The target is cytidine deaminase from Bacillota.

Target sequence: MTKQDVQKQLWIQKANEMLTKAYVPYSHFPVGAALVTTDGKIYSGCNIENASYGLSNCAERTAIFKAISEGEREFSYLVITGDTDGPIAPCGACRQVIAEFCPSTMPILLTNKKGDQMETTIASLLPGAFTPEDLIT

Starting nanobody, numbered sequentially along its chain: QVQLVESGGGLVQAGGSLRLSCAASGITFINLELAWYRQDPGKQRALVARILIDDTTYYDDSVKGRFTISRDNAKNTVHLQMNSLKPEDTAVYYCNALSDRRRQFYWGQGTQVTVSS

A model of the two together, with the target as the first chain:
């Protein structure tokens, strides 16, 4: 195993640990995420539902907002996991939030409890998203 | 339950055209984002083209101006018109659907496209 593979396994573990912490009384569908800063800090999150569904917060947004509120601005990796048959997909709202704060080419690992994996980027998942770079050109 | 079935692949000479088709069943089609991916040996699948629910399209830079993705919501099909084909377009092409509501990707079986020089 390479050094990068060992780090990735840790990040996957942190995301999966969040599955048991999810507040999902309405969907019963736990999701976990781990966001990694460029200096190696890990911010994990789980989904937190609300009876008013527009107030629910997904795992990936929970992780991002935790990191942002602690002053972090530079991110290098995101893991998202769930109890799905294949690798979990981020929802449209979460994709837009990821696009706001994360580099368009940052690797995103979509996985599940079974260990299925799809590595992608937000550029691939939300092509054509308006970004600050679009304002420069 | 959810099925994506591709057709239209094959062997074509460089400069030629192919039209890939993908029929979806077992899910509400108008709520899907649809895409075509390609896979080269030993590599992960890479996005070629995507069409959103509102018909907004995206193309990888290597295929812009040559490939056109389209959807027919009445027939539950997505298509990839591949024009001006080059040998480097040779790959297995996969139909992909993304359900935002189910948080899940769905994949077809893949269809081989081979472009000879």
């Amino acid at each position: 195993m390479t050094k990068q593979d060992v780090q990735k396994q840790l990040w996957i573990q942190k995301a999966n640990e969040m599955l048991t912490k999810a507040y999902v009384p309405y969907s019963h569908f736990p999701v976990g995420a781990a966001l990694v800063t460029t200096d190696g800090k890990i911010y994990s999150g789980c989904n937190i539902e609300n009876a008013s569904y527009g107030l629910s917060n997904c795992a990936e947004r929970t992780a991002i907002f935790k990191a942002i509120s602690e002053g972090e601005r530079e991110f290098s990796y995101l893991v998202i996991t769930g109890d799905t048959d294949g690798p979990i997909a981020p929802c449209g709202a979460c994709r837009q939030v990821i696009a706001e704060f994360c580099p368009s080419t940052m690797p995103i690992l979509l996985t599940n409890k079974k260990g299925d994996q799809m590595e992608t980027t937000i550029a691939s998942l939300l092509p054509g998203a308006f970004t600050p770079e679009d304002l420069i050109t | 339950q959810v099925q994506l079935v591709e057709s239209g692949g094959g062997l074509v000479q460089a400069g030629g055209s192919l039209r890939l088709s993908c029929a979806a069943s077992g899910i509400t089609f108008i709520n899907l984002e649809l895409a075509w991916y390609r896979q080269d040996p030993g590599k992960q699948r890479a996005l070629v083209a995507r069409i959103l629910i509102d018909d907004t399209t995206y193309y990888d830079d290597s295929v812009k101006g040559r490939f056109t993705i389209s959807r027919d919501n009445a027939k539950n099909t997505v298509h990839l018109q591949m024009n001006s084909l080059k040998p480097e377009d040779t790959a297995v092409y996969y139909c992909n659907a993304l359900s935002d509501r189910r948080r899940q990707f769905y994949w077809g079986q893949g269809t081989q496209v081979t472009v000879s020089s």

All structures here are computed rather than measured, so read every effect on binding as a prediction.

## Variant 1

Problem: Binder residues Asn31, Leu52 and Asp55 make no lasting target contact, and Gln104 in CDR3 only grazes the target's Asp85 and Ala89. Does binding get better or worse with N31D/L52T/D55G/Q104G?

Solution: Much worse, the prediction says, so the starting design remains the incumbent. No reliable bound arrangement emerges. The old contacts do not explain so large a loss, though the new glycines may loosen their loops.

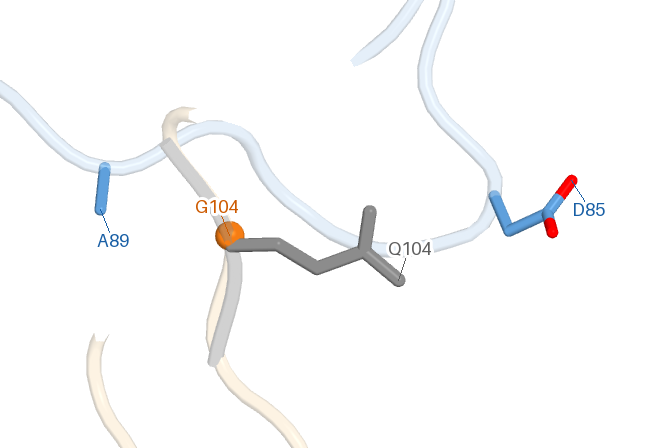
Q104G is shown near target Asp85 and Ala89, with the old side chain gray, the new residue orange and the target blue. Throughout, dashed lines are the polar contacts of just the one model drawn; the description keeps to bonds found in a majority of the models.

## Variant 2

Problem: The binder's Ile30 in CDR1 and Ile53 in CDR2, like Asp55, have no persistent target partner. Does I30R/I53R/D55G/Q104G bind more tightly than the incumbent?

Solution: No, it is predicted to bind less tightly and is dropped. The new arginines and Gly55 find no stable contact, while Gly104 brushes only target Ala89. Extra charge or loop flexibility could be responsible, but the contacts do not settle it.

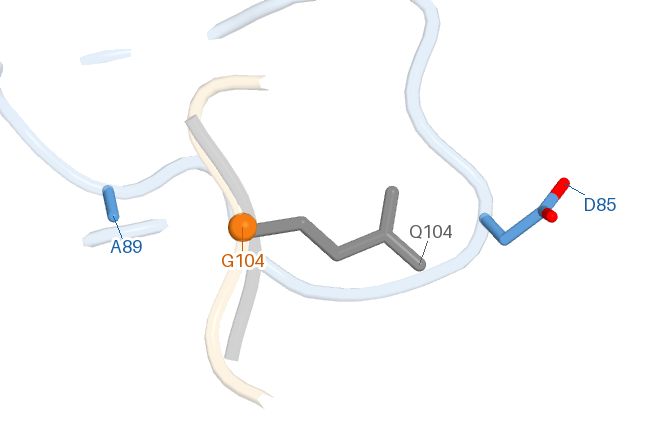
Q104G is shown beside target Asp85 and Ala89.

## Variant 3

Problem: In CDR2, Tyr58 rests against the target's Pro127, while Thr56 has no regular contact. After T56I/Y58W, how well does this binder bind?

Solution: Predicted binding is about the same as before, and the incumbent stays. Trp58 still lies against Pro127, which Ile56 just reaches. Either aromatic side chain seems able to cover the proline ring.

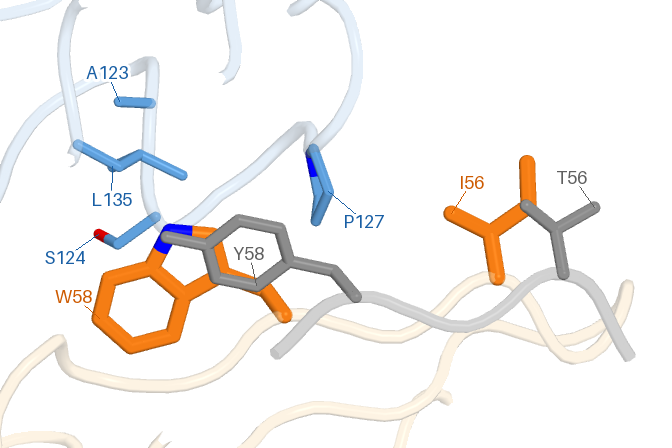
Y58W and T56I appear with target Ala123, Ser124, Pro127 and Leu135.

## Variant 4

Problem: In CDR3, Leu98 touches target Ala89. Asp100 contacts target Cys91, hydrogen-bonds to the Gly92 backbone and forms a salt bridge with Arg95. Binder Arg103 lies against target Phe29, Val31, Ile88 and Pro90, pairs with Glu60 and hydrogen-bonds to the Ala89 backbone. Binder Phe105 covers target Ala89, Leu110, Met118 and Leu125. What happens to binding with L98V/D100S/R103K/F105L?

Solution: Modelled binding decreases sharply, and the edits are discarded. The variant has no dependable placement. Smaller side chains probably leave hydrophobic surface uncovered, and serine cannot supply aspartate's charge.

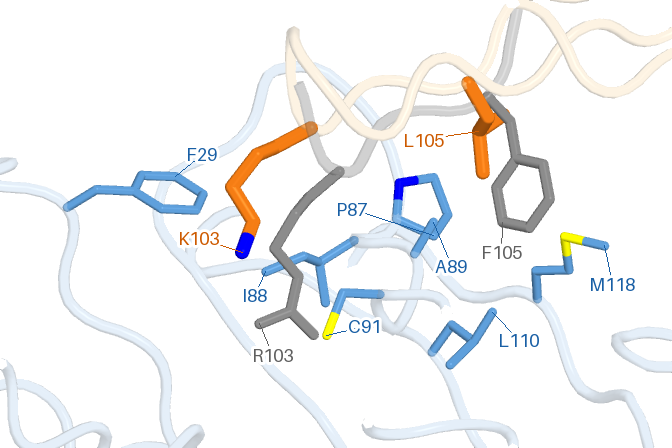
R103K and F105L are overlaid on the incumbent's pose near target Phe29, Ala89, Leu110 and Met118.

## Variant 5

Problem: Binder Tyr58 and Phe105 provide aromatic packing, while Asp100 and Arg103 pair with target Arg95 and Glu60. Would you expect Y58V/D100Y/R103E/F105I to help the binder engage?

Solution: No, it is predicted to hinder engagement greatly, so the incumbent stands. No convincing complex forms. Glu103 would plausibly repel the target's Glu60, though that effect cannot be separated from the other edits.

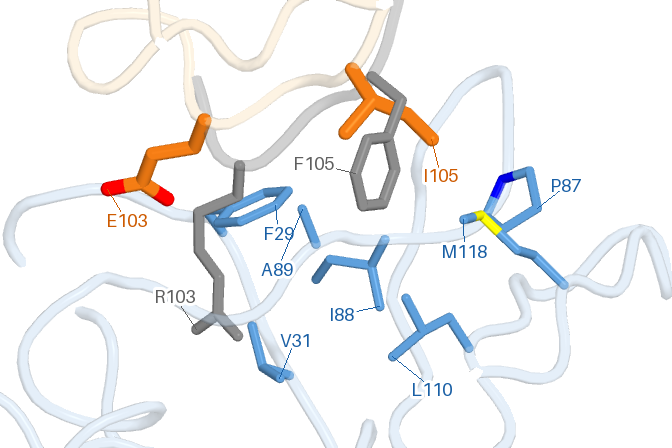
R103E and F105I are overlaid on the incumbent's pose near target Phe29, Val31, Ala89 and Met118.

## Variant 6

Problem: Binder Leu98 sits against target Ala89, which Gln104 skims, while Asn31 and Arg101 lack steady partners. Is binding gained or reduced with N31D/L98E/R101I/Q104G?

Solution: Greatly reduced in the prediction, and nothing is kept. The binder's position becomes uncertain. A carboxylate in place of leucine may be costly beside nonpolar alanine, and the other edits may contribute.

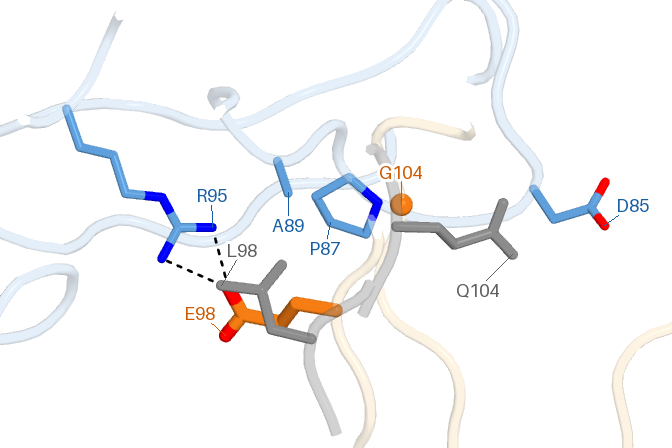
L98E and Q104G appear with target Asp85, Pro87, Ala89 and Arg95.

## Variant 7

Problem: Arg50 in CDR2 hydrogen-bonds to the backbone of target Ser124. Binder Tyr58 meets target Pro127, and Arg103 and Phe105 both contact target Ala89. Does binding get better or worse with R50N/Y58I/R103F/F105V?

Solution: It is expected to get far worse, and the incumbent holds. No trustworthy pose is found. Phenylalanine cannot reproduce arginine's salt bridge, and the shorter replacements elsewhere may fail to reach their partners.

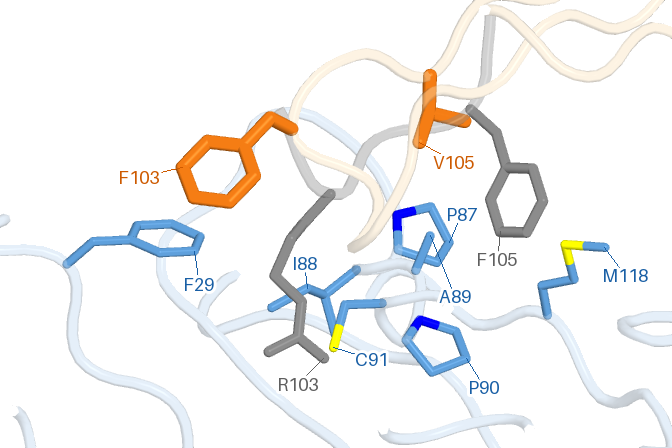
R103F and F105V are superimposed on the incumbent's pose near target Phe29, Ile88, Pro90 and Met118.

## Variant 8

Problem: Glu33 in CDR1 and Asp100 in CDR3 both pair with target Arg95, while binder Leu98 and Phe105 meet target Ala89. Does E33Q/L98Y/D100N/F105T bind more tightly than the incumbent?

Solution: No, its computed binding is much weaker, and it is set aside. The model cannot place it reliably. Neutral amides give up the charge pairing, and threonine is probably too small and polar to replace Phe105.

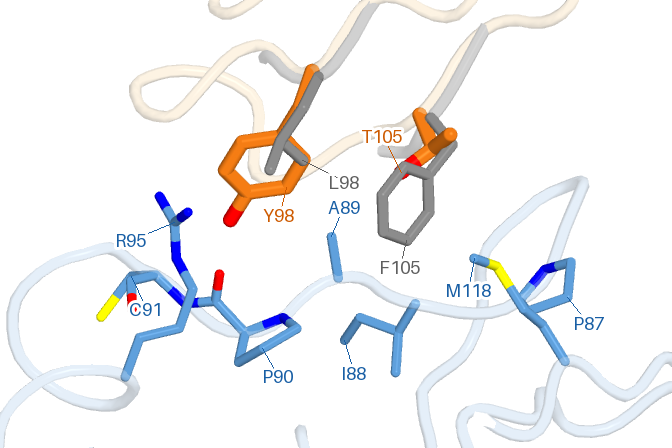
F105T and L98Y are superimposed on the incumbent's pose near target Ala89, Pro90, Arg95 and Met118.

## Variant 9

Problem: Among binder Asn31, Leu52, Arg101 and Gln104, only the glutamine makes even light contact, with target Asp85 and Ala89. After N31D/L52T/R101I/Q104G, how well does this binder bind?

Solution: Far less well, by prediction, so the incumbent is unchanged. No clear binding mode remains, which the old contacts do not explain. N31D and Q104G recur from variants 1 and 6, but neither is isolated.

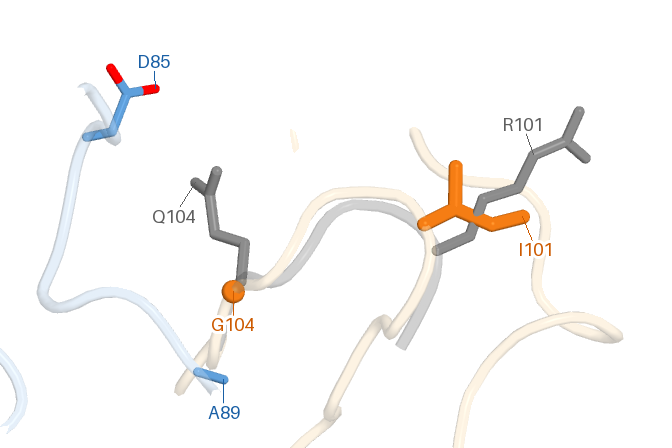
Q104G and R101I are shown with target Asp85 and Ala89.

## Variant 10

Problem: Binder Glu33 and Asp100 hold target Arg95, and Leu98 and Phe105 cover the surface around target Ala89. Would you expect E33Y/L98F/D100P/F105L to help engagement?

Solution: No, modelled engagement suffers severely, and the variant is rejected. It settles into no credible complex. As in variant 8, both acidic partners of Arg95 and the Phe105 ring disappear, which may explain the loss. Proline could also distort CDR3.

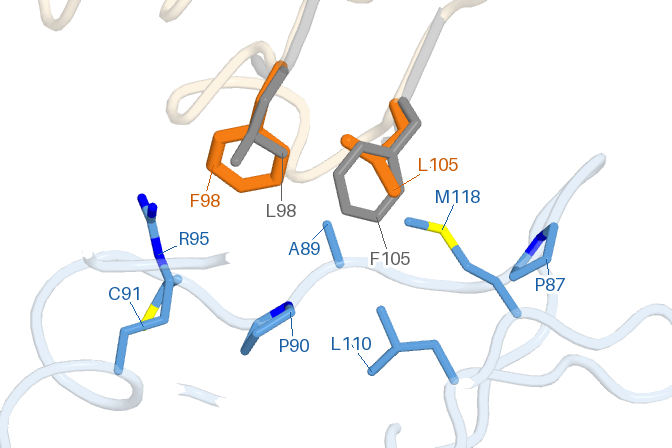
F105L and L98F are laid onto the incumbent's pose near target Ala89, Arg95, Leu110 and Met118.

## Variant 11

Problem: Binder Glu33 and Asp100 share target Arg95, Leu98 touches only target Ala89, and Thr56 has no lasting partner. What happens to binding with E33D/T56I/L98M/D100F?

Solution: Predicted binding increases, and this variant becomes the incumbent. Asp33 preserves the Arg95 salt bridge, while Ile56 makes no steady contact. Flexible Met98 reaches target Pro90 and Leu125 as well as Ala89. Phe100 trades aspartate's polar bonds for packing against target Pro90, Gly92 and Leu126. Broader nonpolar coverage plausibly outweighs those bonds while an acid still meets Arg95, but no single edit can take the credit.

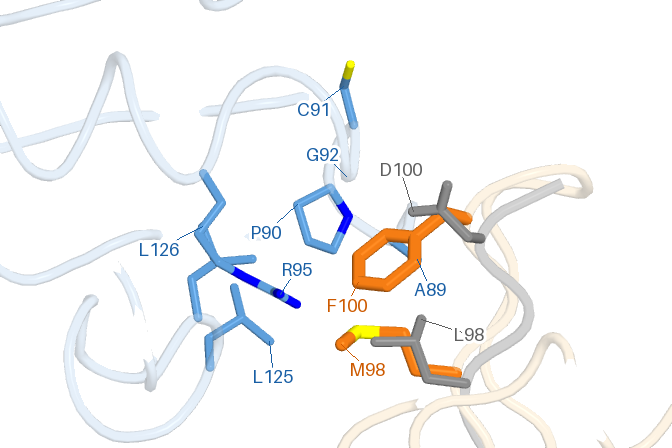
D100F and L98M appear with target Ala89, Pro90, Gly92, Arg95, Leu125 and Leu126.

## Variant 12

Problem: In the new incumbent, Arg50 and Leu52 lean on target Pro127, and Arg50 keeps its bond to target Ser124. Binder Arg103 and Phe105 retain their partners, with Arg103 adding target Cys91. Is binding gained or reduced with R50M/L52T/R103G/F105L?

Solution: Computed binding is heavily reduced, and these edits are not adopted. The pose is unresolved. Removing the whole Arg103 side chain is a likely cause, though the edits are only tested together.

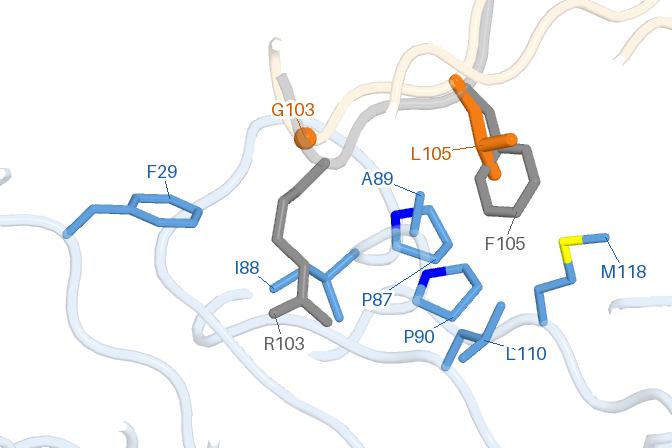
R103G and F105L are laid onto the incumbent's pose near target Phe29, Ile88, Leu110 and Met118.

## Variant 13

Problem: Binder Tyr58 now contacts target Ser124 and Pro127, while Arg103 links to target Glu60 and Ala89. Does binding get better or worse with Y58V/R103K?

Solution: Much worse, according to the model, so the incumbent stays. No well-defined complex results, although lysine keeps the positive charge. The site may need arginine's flat guanidinium group, or the loss of the ring at position 58 may be costly, or both.

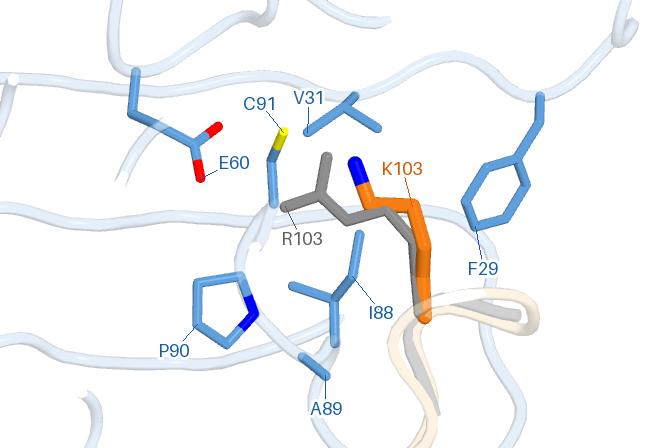
R103K is shown among target Phe29, Val31, Glu60, Ala89 and Pro90.

## Variant 14

Problem: Binder Tyr58 lies against target Ser124 and Pro127, and Gln104 only skims target Asp85 and Ala89. Does Y58W/Q104R bind more tightly than the incumbent?

Solution: Yes, it is predicted to bind more tightly, and both edits carry forward. Trp58 keeps the same partners, Arg104 settles against target Phe29 and Thr84, and binder Ile56 gains contact with target Gly128. Arginine's longer reach is an attractive explanation, since variant 3 includes Y58W and changes little. Tryptophan may nevertheless contribute in this different background.

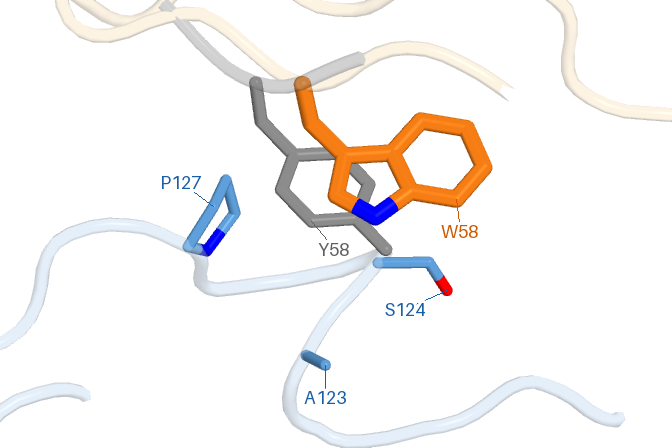
Y58W appears beside target Ala123, Ser124 and Pro127.

## Variant 15

Problem: Leu52 in CDR2 rests on target Pro127. After L52T, how well does this binder bind?

Solution: Far better than before, by prediction, and the edit is kept. Thr52 still touches Pro127, and binder Phe105 gains target Ile88. The smaller side chain may let the binder seat more closely, though the contacts hardly explain so large a gain. L52T also occurs in variants 1, 9 and 12, where accompanying edits or the different background presumably hide any benefit.

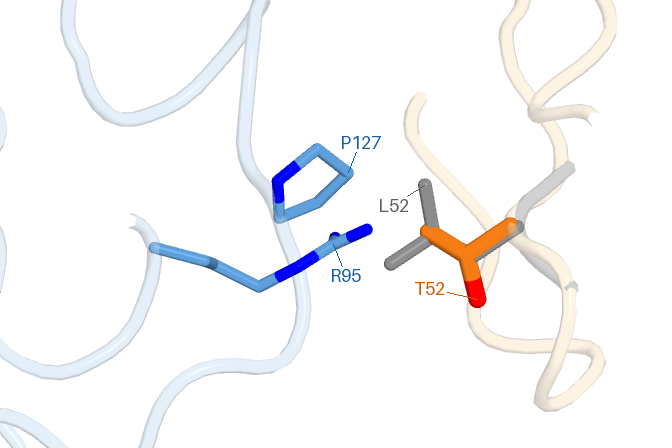
L52T is shown with target Arg95 and Pro127.

## What the predictions favor

The best design is variant 15, which carries E33D/L52T/T56I/Y58W/L98M/D100F/Q104R and is predicted to bind far better than the start, with a confidently modelled interface.

Its sequence: QVQLVESGGGLVQAGGSLRLSCAASGITFINLDLAWYRQDPGKQRALVARITIDDITWYDDSVKGRFTISRDNAKNTVHLQMNSLKPEDTAVYYCNAMSFRRRRFYWGQGTQVTVSS

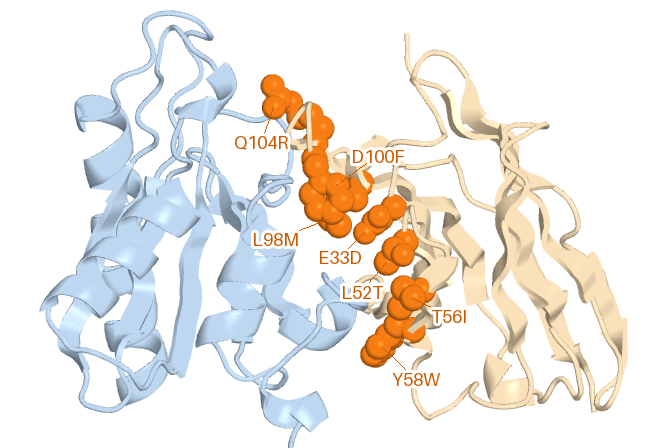
The whole final complex shows the target in pale blue and the binder in pale orange, with side chains that differ from the start as orange spheres.

CDR3 carries most of the interface. The predictions favor arginine at 103, pairing with target Glu60 and bonding to the Ala89 backbone, and phenylalanine at 105, covering the hydrophobic patch around target Leu110, Met118 and Leu125. They also favor sizeable nonpolar side chains at 98 and 100 around target Pro90, a long arginine at 104 against target Phe29 and Thr84, and an acid at CDR1 position 33 for target Arg95.

A second patch, target Ser124 through Gly128, meets framework Leu47 and CDR2. Here the favored binder offers Arg50 for a backbone hydrogen bond, nonpolar Ile56, an aromatic ring at 58 and compact Thr52, the only edit tested alone.

The predictions argue against replacing Arg103 or Phe105, even conservatively, removing both acids that face target Arg95, putting an acid at 98, or introducing loop glycines. Each warning rests on combined edits, so it marks a risk rather than a proven cause.